# Fitting a nanobody to a Kribbella anti-sigma factor antagonist

The nanobody covered a largely helical surface of its target, an anti-sigma factor antagonist from Kribbella. Serines and small nonpolar side chains lay beside an aromatic ring there, with a second nonpolar patch and several loops nearby.

Target sequence: MTEYAVADAGTTNGVHAVRLCGEVDLTNATDVREAISRIASPDAAVIVIDLTETAYLDSSGIAMLFHLAERLTQRRQTLRIVVPPNSPLRAALDLTTLPQTIPIQPTLE

Starting nanobody: QVQLQESGGGLVQAGGSLRLSCAVSGITSTGTVFYWYRQAPGKQRELVAIINNKGSTYYADSAKGRFTISRDNTKNTVYLQMDNLKPEDTAVYYCNALDIYGSYWGQGTQVTVSS

All structures and effects described here were computed predictions, with nothing measured. Residues are numbered sequentially along each chain, without an antibody numbering scheme. Each candidate carried three replacements in the binder and was compared with the template, the best design up to that point.

## The CDR2 and CDR3 contacts

The first candidate combined Ser56Asn and Tyr58Glu in CDR2 with Leu98Tyr in CDR3. Ser56 had grazed target Leu95, Tyr58 had rested on target Ala91 and Leu95, and Leu98 had nestled against target Ser59, Ile62 and Ala63. The calculation strongly disfavored the candidate and gave no reliable pose. Charge on a nonpolar patch or crowding at position 98 may have been responsible.

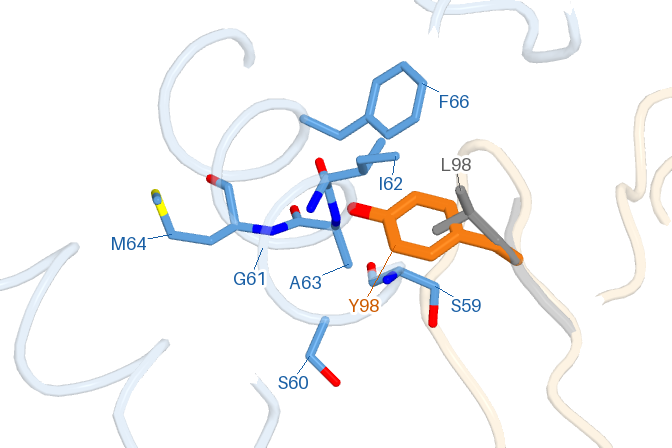
Leu98Tyr overlaid on the earlier pose near target Ser59, Ile62 and Ala63, with the old side chain gray, the new one orange and target residues blue. Throughout, dashed lines are the polar contacts of just the one model drawn; only those that persist from model to model count as bonds in the text.

Tyr58Leu came with Ile100Pro and Tyr101Phe. Besides Tyr58's nonpolar contacts, Ile100 had touched target Phe66, and Tyr101's backbone had hydrogen-bonded to target His67. This set was strongly favored and became the template. All those contacts persisted, and binder Arg45 gained a backbone hydrogen bond to target Tyr56. Leucine may have fitted the patch more neatly, and proline may have stiffened CDR3, but their contributions could not be separated.

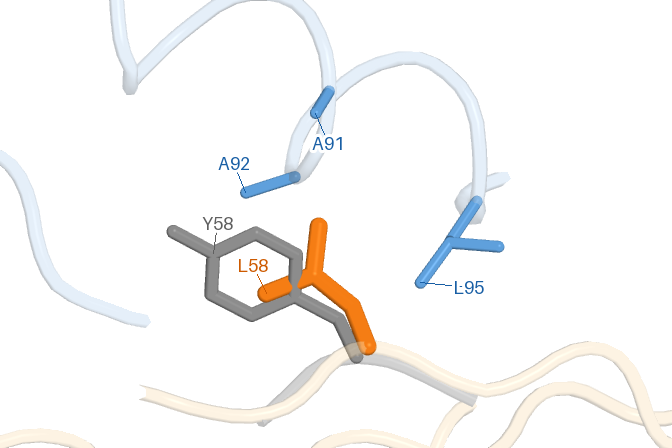
Tyr58Leu beside target Ala91, Ala92 and Leu95.

Next came Gly55Asp, Ser56Ala and Ser103Asn. Gly55 had lacked a steady partner, Ser56 had brushed target Leu95, and Ser103 had hydrogen-bonded to target Ser59. The calculation favored this candidate, making it the new template. Asn103 lay against target Ala63, while positions 55 and 56 remained peripheral. The hydrogen bond from position 103 disappeared, as did those from binder Arg45, Phe101 and Trp105 to target Tyr56, His67 and Ser60, so the contacts did not readily explain the gain.

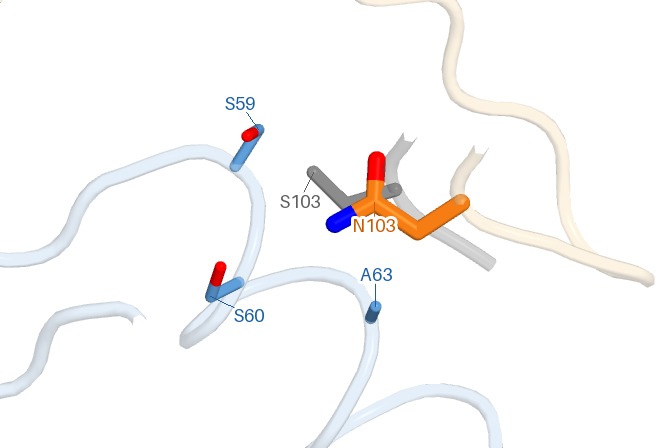
Ser103Asn near target Ser59, Ser60 and Ala63.

Gly31Leu in CDR1 joined Gly102Asp and the reversal Asn103Ser. Gly31 had skimmed target Thr97, Gly102 had made no lasting contact, and Asn103 had leaned on target Ala63. The combination was heavily disfavored. Leu31 found no steady partner, although Ser103 hydrogen-bonded to target Ser59, both Asp102 and Phe101 bonded to target His67, and binder Thr32 and Phe101 gained packing. Framework Tyr37 and Arg45 lost their packing on target Ser59 and Leu26, a shift that perhaps outweighed the added bonds.

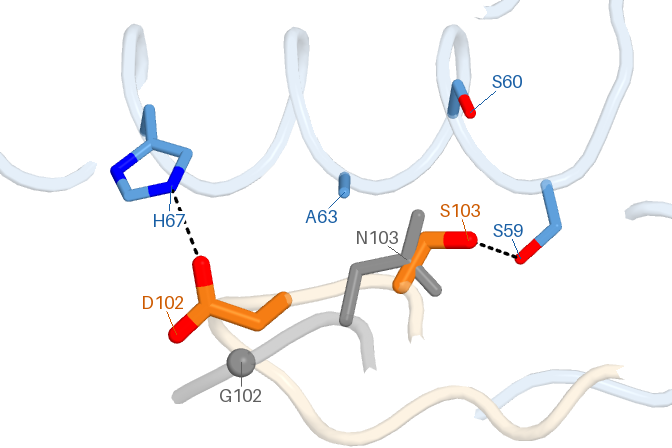
Asn103Ser and Gly102Asp near target Ser59, Ala63 and His67.

Leu98Phe, Asp99Thr and Pro100Ile altered consecutive CDR3 residues. Leu98 had sat against the target's Ser59 helix, with Pro100 on target Phe66 and Asp99 barely reaching that ring. The calculation disfavored them by a wide margin, leaving the pose uncertain. Isoleucine had been accommodated at position 100 in the starting design, so suspicion fell more on the bulky ring at 98.

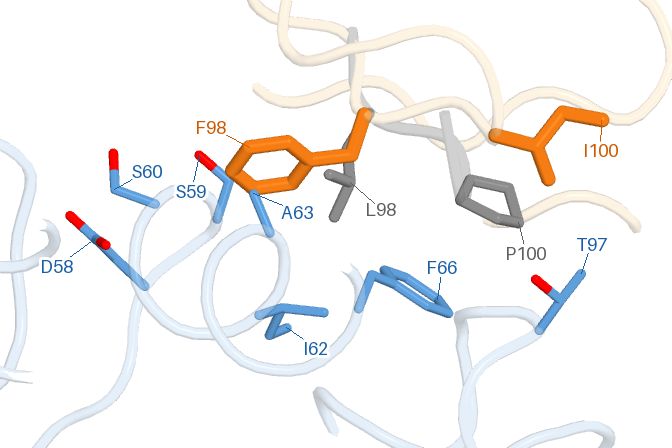
Leu98Phe and Pro100Ile overlaid on the earlier pose near target Ser59, Ile62, Ala63 and Phe66.

## The patch around target Leu95 and Thr96

Gly31Gln, Val33Leu and Leu58Arg changed residues that had, respectively, grazed target Thr97, touched Thr96, and covered Ala91 and Leu95. This candidate was sharply disfavored, and no trustworthy complex emerged. Arginine's charge was plausibly a poor match for the nonpolar patch.

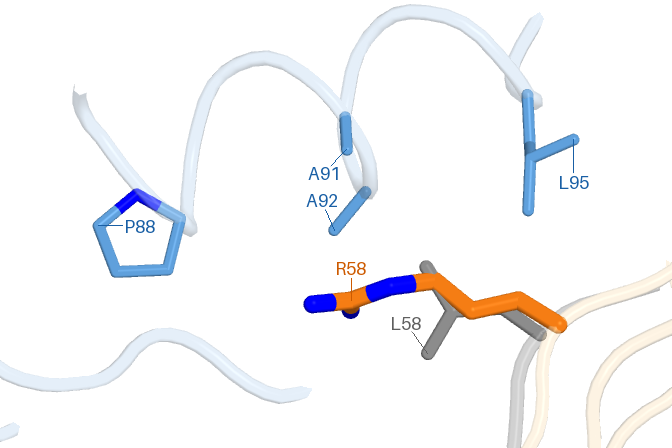
Leu58Arg near target Pro88, Ala91, Ala92 and Leu95.

Val33Leu appeared again with Ile50Leu and Leu98Phe, at positions that had contacted target Thr96, Leu95 and the Ser59 helix. The calculation weighed heavily against the trio and could not place the binder with confidence. All three side chains stayed hydrophobic, suggesting that size and branching mattered too.

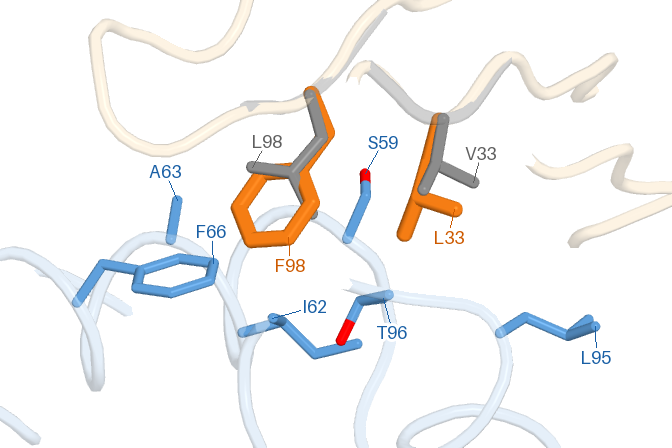
Leu98Phe and Val33Leu overlaid on the earlier pose near target Ile62, Ala63, Leu95 and Thr96.

Another candidate carried Val33Ile, Ile50Glu and Asn52Tyr. Val33 had met target Thr96, while Ile50 and Asn52 had flanked target Leu95, the asparagine hydrogen-bonding to its backbone. It was strongly disfavored, without a dependable pose. Glutamate would have brought charge against a leucine, and tyrosine probably could not reproduce the short amide's bond.

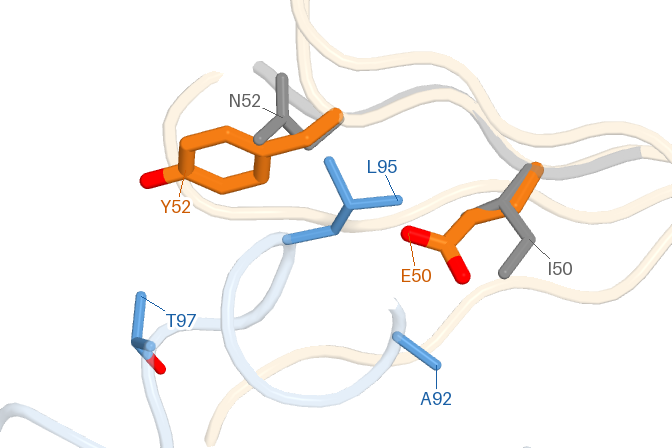
Ile50Glu and Asn52Tyr overlaid on the earlier pose near target Ala92, Leu95 and Thr97.

## Target Phe66, Ser59 and their neighbors

Thr32Ala removed a side chain with no steady contact, while Pro100Glu and Asn103Ala changed the partners of target Phe66 and Ala63. The calculation strongly disfavored the result. Ala32 stayed unengaged, Glu100 scarcely reached Phe66, and Ala103 moved onto target Ser59. Binder Trp105 regained its bond to target Ser60, but Tyr37 lost its packing on Ser59. Uncovering the aromatic ring was one likely cost.

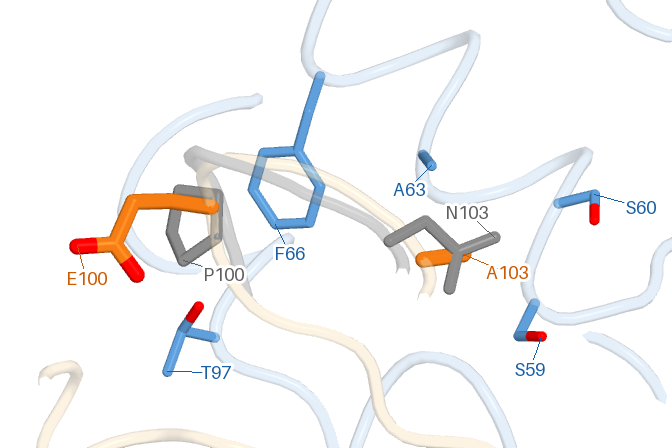
Asn103Ala and Pro100Glu near target Ser59, Ala63 and Phe66.

Gly31Pro, Tyr35Arg and Leu58Met followed. Gly31 had lain at the edge of target Thr97, Tyr35 against Ser59, and Leu58 over Ala91 and Leu95. The set was markedly disfavored and its placement unresolved. Methionine preserved nonpolar character, so a constrained CDR1 or the charge at 35 seemed likelier causes.

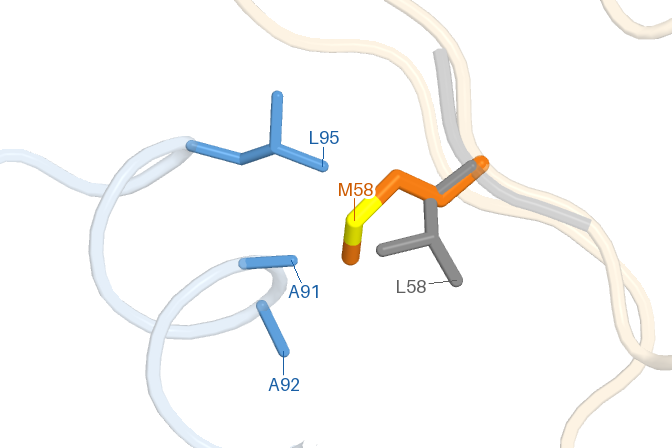
Leu58Met overlaid on the earlier pose beside target Ala91, Ala92 and Leu95.

Tyr35Arg was also combined with Leu58Trp and Pro100Phe, replacing contacts with target Ser59, the Leu95 patch and Phe66. The calculation judged this far less favorable and found no convincing arrangement. Two large rings might have crowded the interface, though the arginine alone could have been enough.

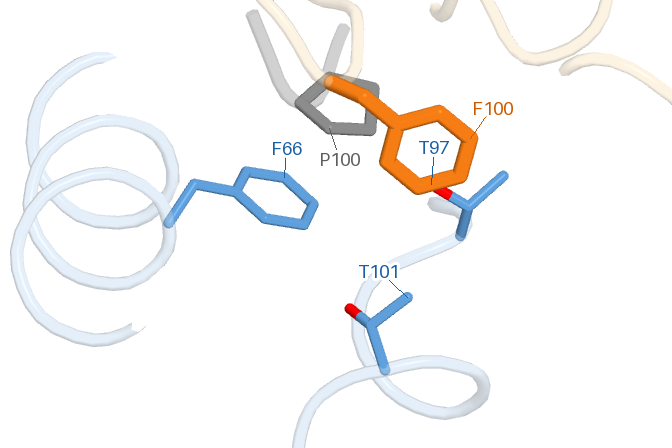
Pro100Phe overlaid on the earlier pose near target Phe66, Thr97 and Thr101.

Tyr35Arg, Leu98Val and Asn103Asp all concerned one target helix, where the old residues had together covered Ser59, Ile62 and Ala63. They were heavily disfavored, and the pose was unreliable. Valine may have left a gap, while two new charges would have been costly to shield from water.

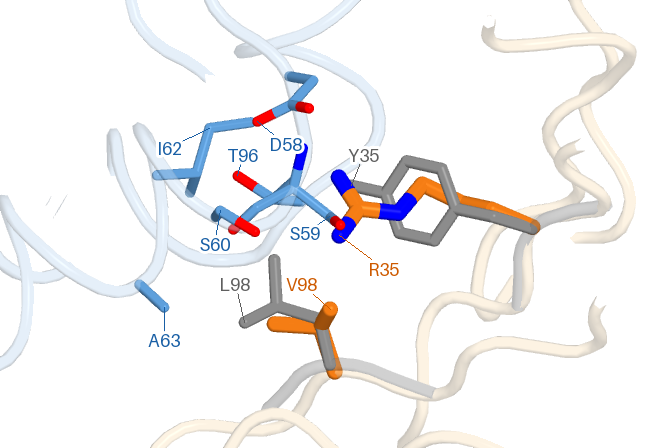
Leu98Val and Tyr35Arg overlaid on the earlier pose near target Asp58, Ser59, Ile62 and Ala63.

Thr57Gly and Asp99Pro changed residues that had only brushed target Leu95 and Phe66, and the accompanying Asn96Gly removed a hydrogen-bond partner of target Ser59. Here too the calculation was strongly unfavorable, with no settled binding mode. Besides deleting that bond, the replacements could have reshaped the loops, since glycine loosens a backbone and proline restricts it.

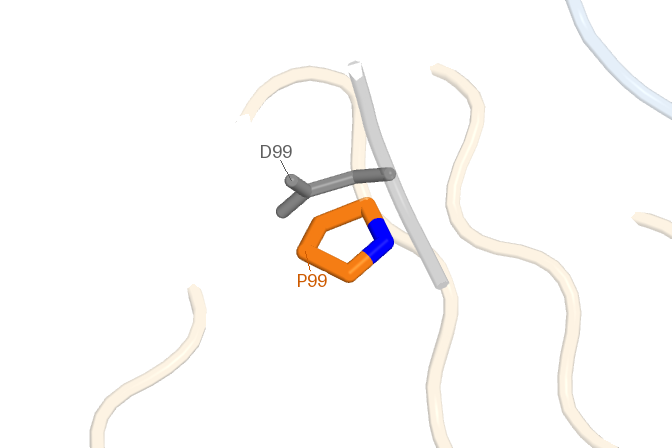
Asp99Pro overlaid on the earlier pose, with no target residue near enough to be drawn.

In Gly31Pro, Asn96Leu and Asn103Ser, the original residues had skimmed target Thr97, hydrogen-bonded to Ser59 and touched Ala63. The candidate was disfavored by a large margin and lacked a credible pose. Leucine matched asparagine roughly in size, but its side chain could offer no hydrogen bond to the serine.

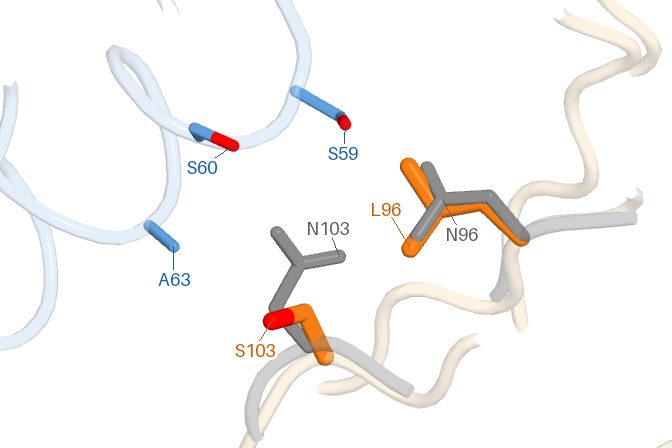
Asn103Ser and Asn96Leu overlaid on the earlier pose near target Ser59, Ser60 and Ala63.

Val33His, Tyr35Gln and Pro100Val replaced the partners of target Thr96, Ser59 and Phe66. The calculation strongly disfavored them and left the binder's position in doubt. Trading valine and an aromatic ring for more polar groups may have weakened CDR1's packing.

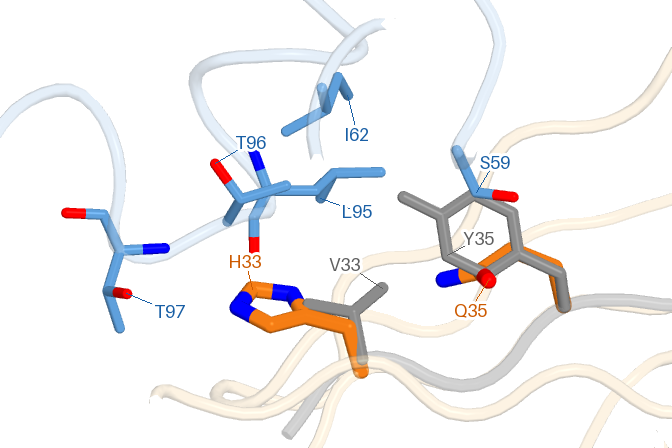
Tyr35Gln and Val33His overlaid on the earlier pose near target Ser59, Ile62 and Thr96.

## The CDR2 face over target Leu95

Ile50Val, Ala56Pro and Leu58Gly surrounded target Leu95, which Ile50 and Leu58 had pressed against and Ala56 had barely met. This combination was sharply disfavored, yielding no well-defined complex. Shortening one side chain and removing another probably left the patch poorly covered.

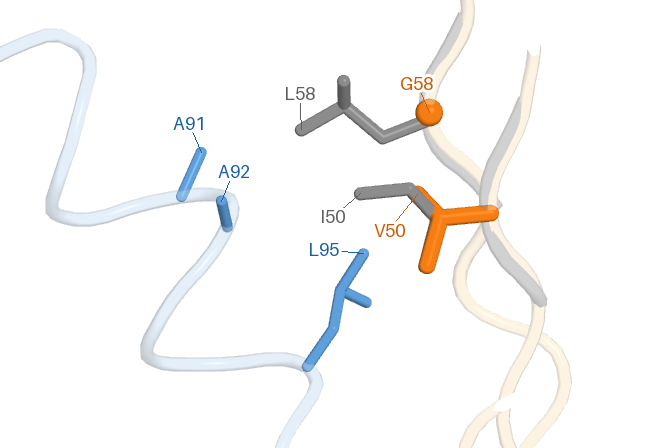
Leu58Gly and Ile50Val overlaid on the earlier pose beside target Ala91, Ala92 and Leu95.

Asn52Leu, Thr57Phe and Asn103Leu put hydrophobic groups where polar residues had bonded to target Leu95's backbone, grazed the same residue and touched target Ala63. The calculation heavily disfavored the set, and no pose could be trusted. Extra nonpolar surface may not have compensated for removing Asn52's hydrogen bond.

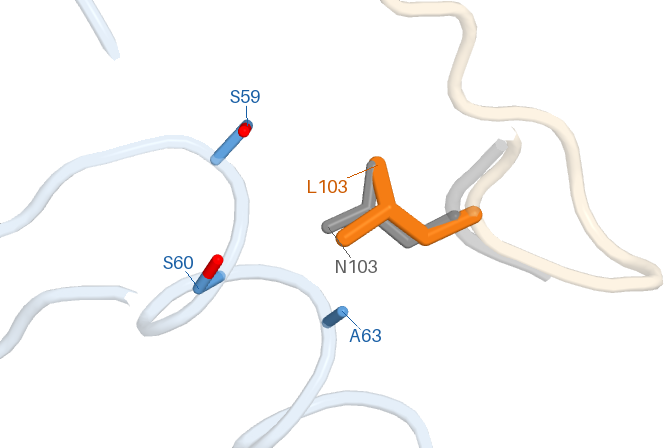
Asn103Leu overlaid on the earlier pose near target Ser59, Ser60 and Ala63.

Gly31Thr, Val33Trp and Ile50Leu changed a faint contact with target Thr97 and firmer ones with Thr96 and Leu95. The candidate was strongly disfavored, with its orientation uncertain. Tryptophan was plausibly too large for the space valine had occupied.

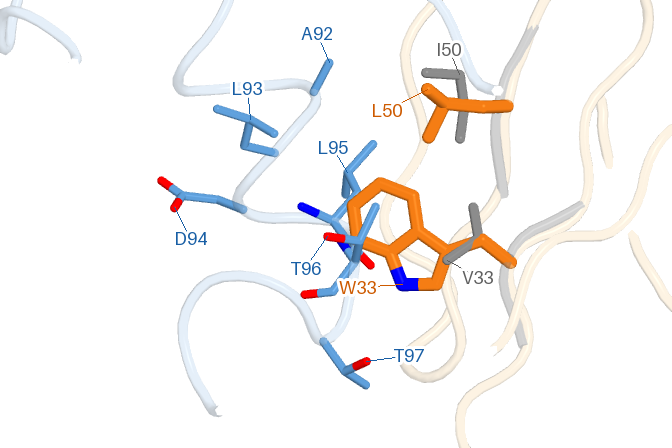
Val33Trp and Ile50Leu overlaid on the earlier pose near target Leu95, Thr96 and Thr97.

## The interface as a whole

The best design was the third candidate, carrying Tyr58Leu, Ile100Pro, Tyr101Phe, Gly55Asp, Ser56Ala and Ser103Asn. The calculation strongly favored it over the starting nanobody and predicted its interface with confidence.

Its sequence: QVQLQESGGGLVQAGGSLRLSCAVSGITSTGTVFYWYRQAPGKQRELVAIINNKDATLYADSAKGRFTISRDNTKNTVYLQMDNLKPEDTAVYYCNALDPFGNYWGQGTQVTVSS

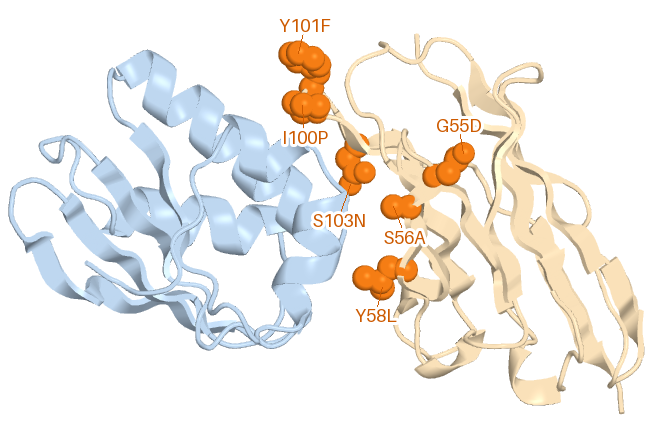
The whole final complex, with the target pale blue, the binder pale orange and side chains that differ from the start as orange spheres.

Because replacements came in groups, preferences at single positions remained inferences. The predictions favored moderately sized nonpolar side chains on the target's nonpolar spots: binder Leu98 on Ile62 and Ala63, Pro100 on Phe66, Ile50 and Leu58 on Leu95, and Val33 on neighboring Thr96.

They also favored retaining short amides, with binder Asn52 bonded to target Leu95's backbone, Asn96 bonded to target Ser59 and Asn103 beside target Ala63. Binder Tyr35 and Tyr37 enclosed Ser59, while framework Gln44 and Arg45 reached target Thr2 and Leu26.

The calculation disfavored candidates that put charges on the nonpolar patches or at binder position 35, rings at 33 or 98, or smaller side chains at 50 and 58 together. Overall, the predictions favored a close fit around target Ser59, Phe66 and Leu95 over added bulk or simply more hydrogen bonds.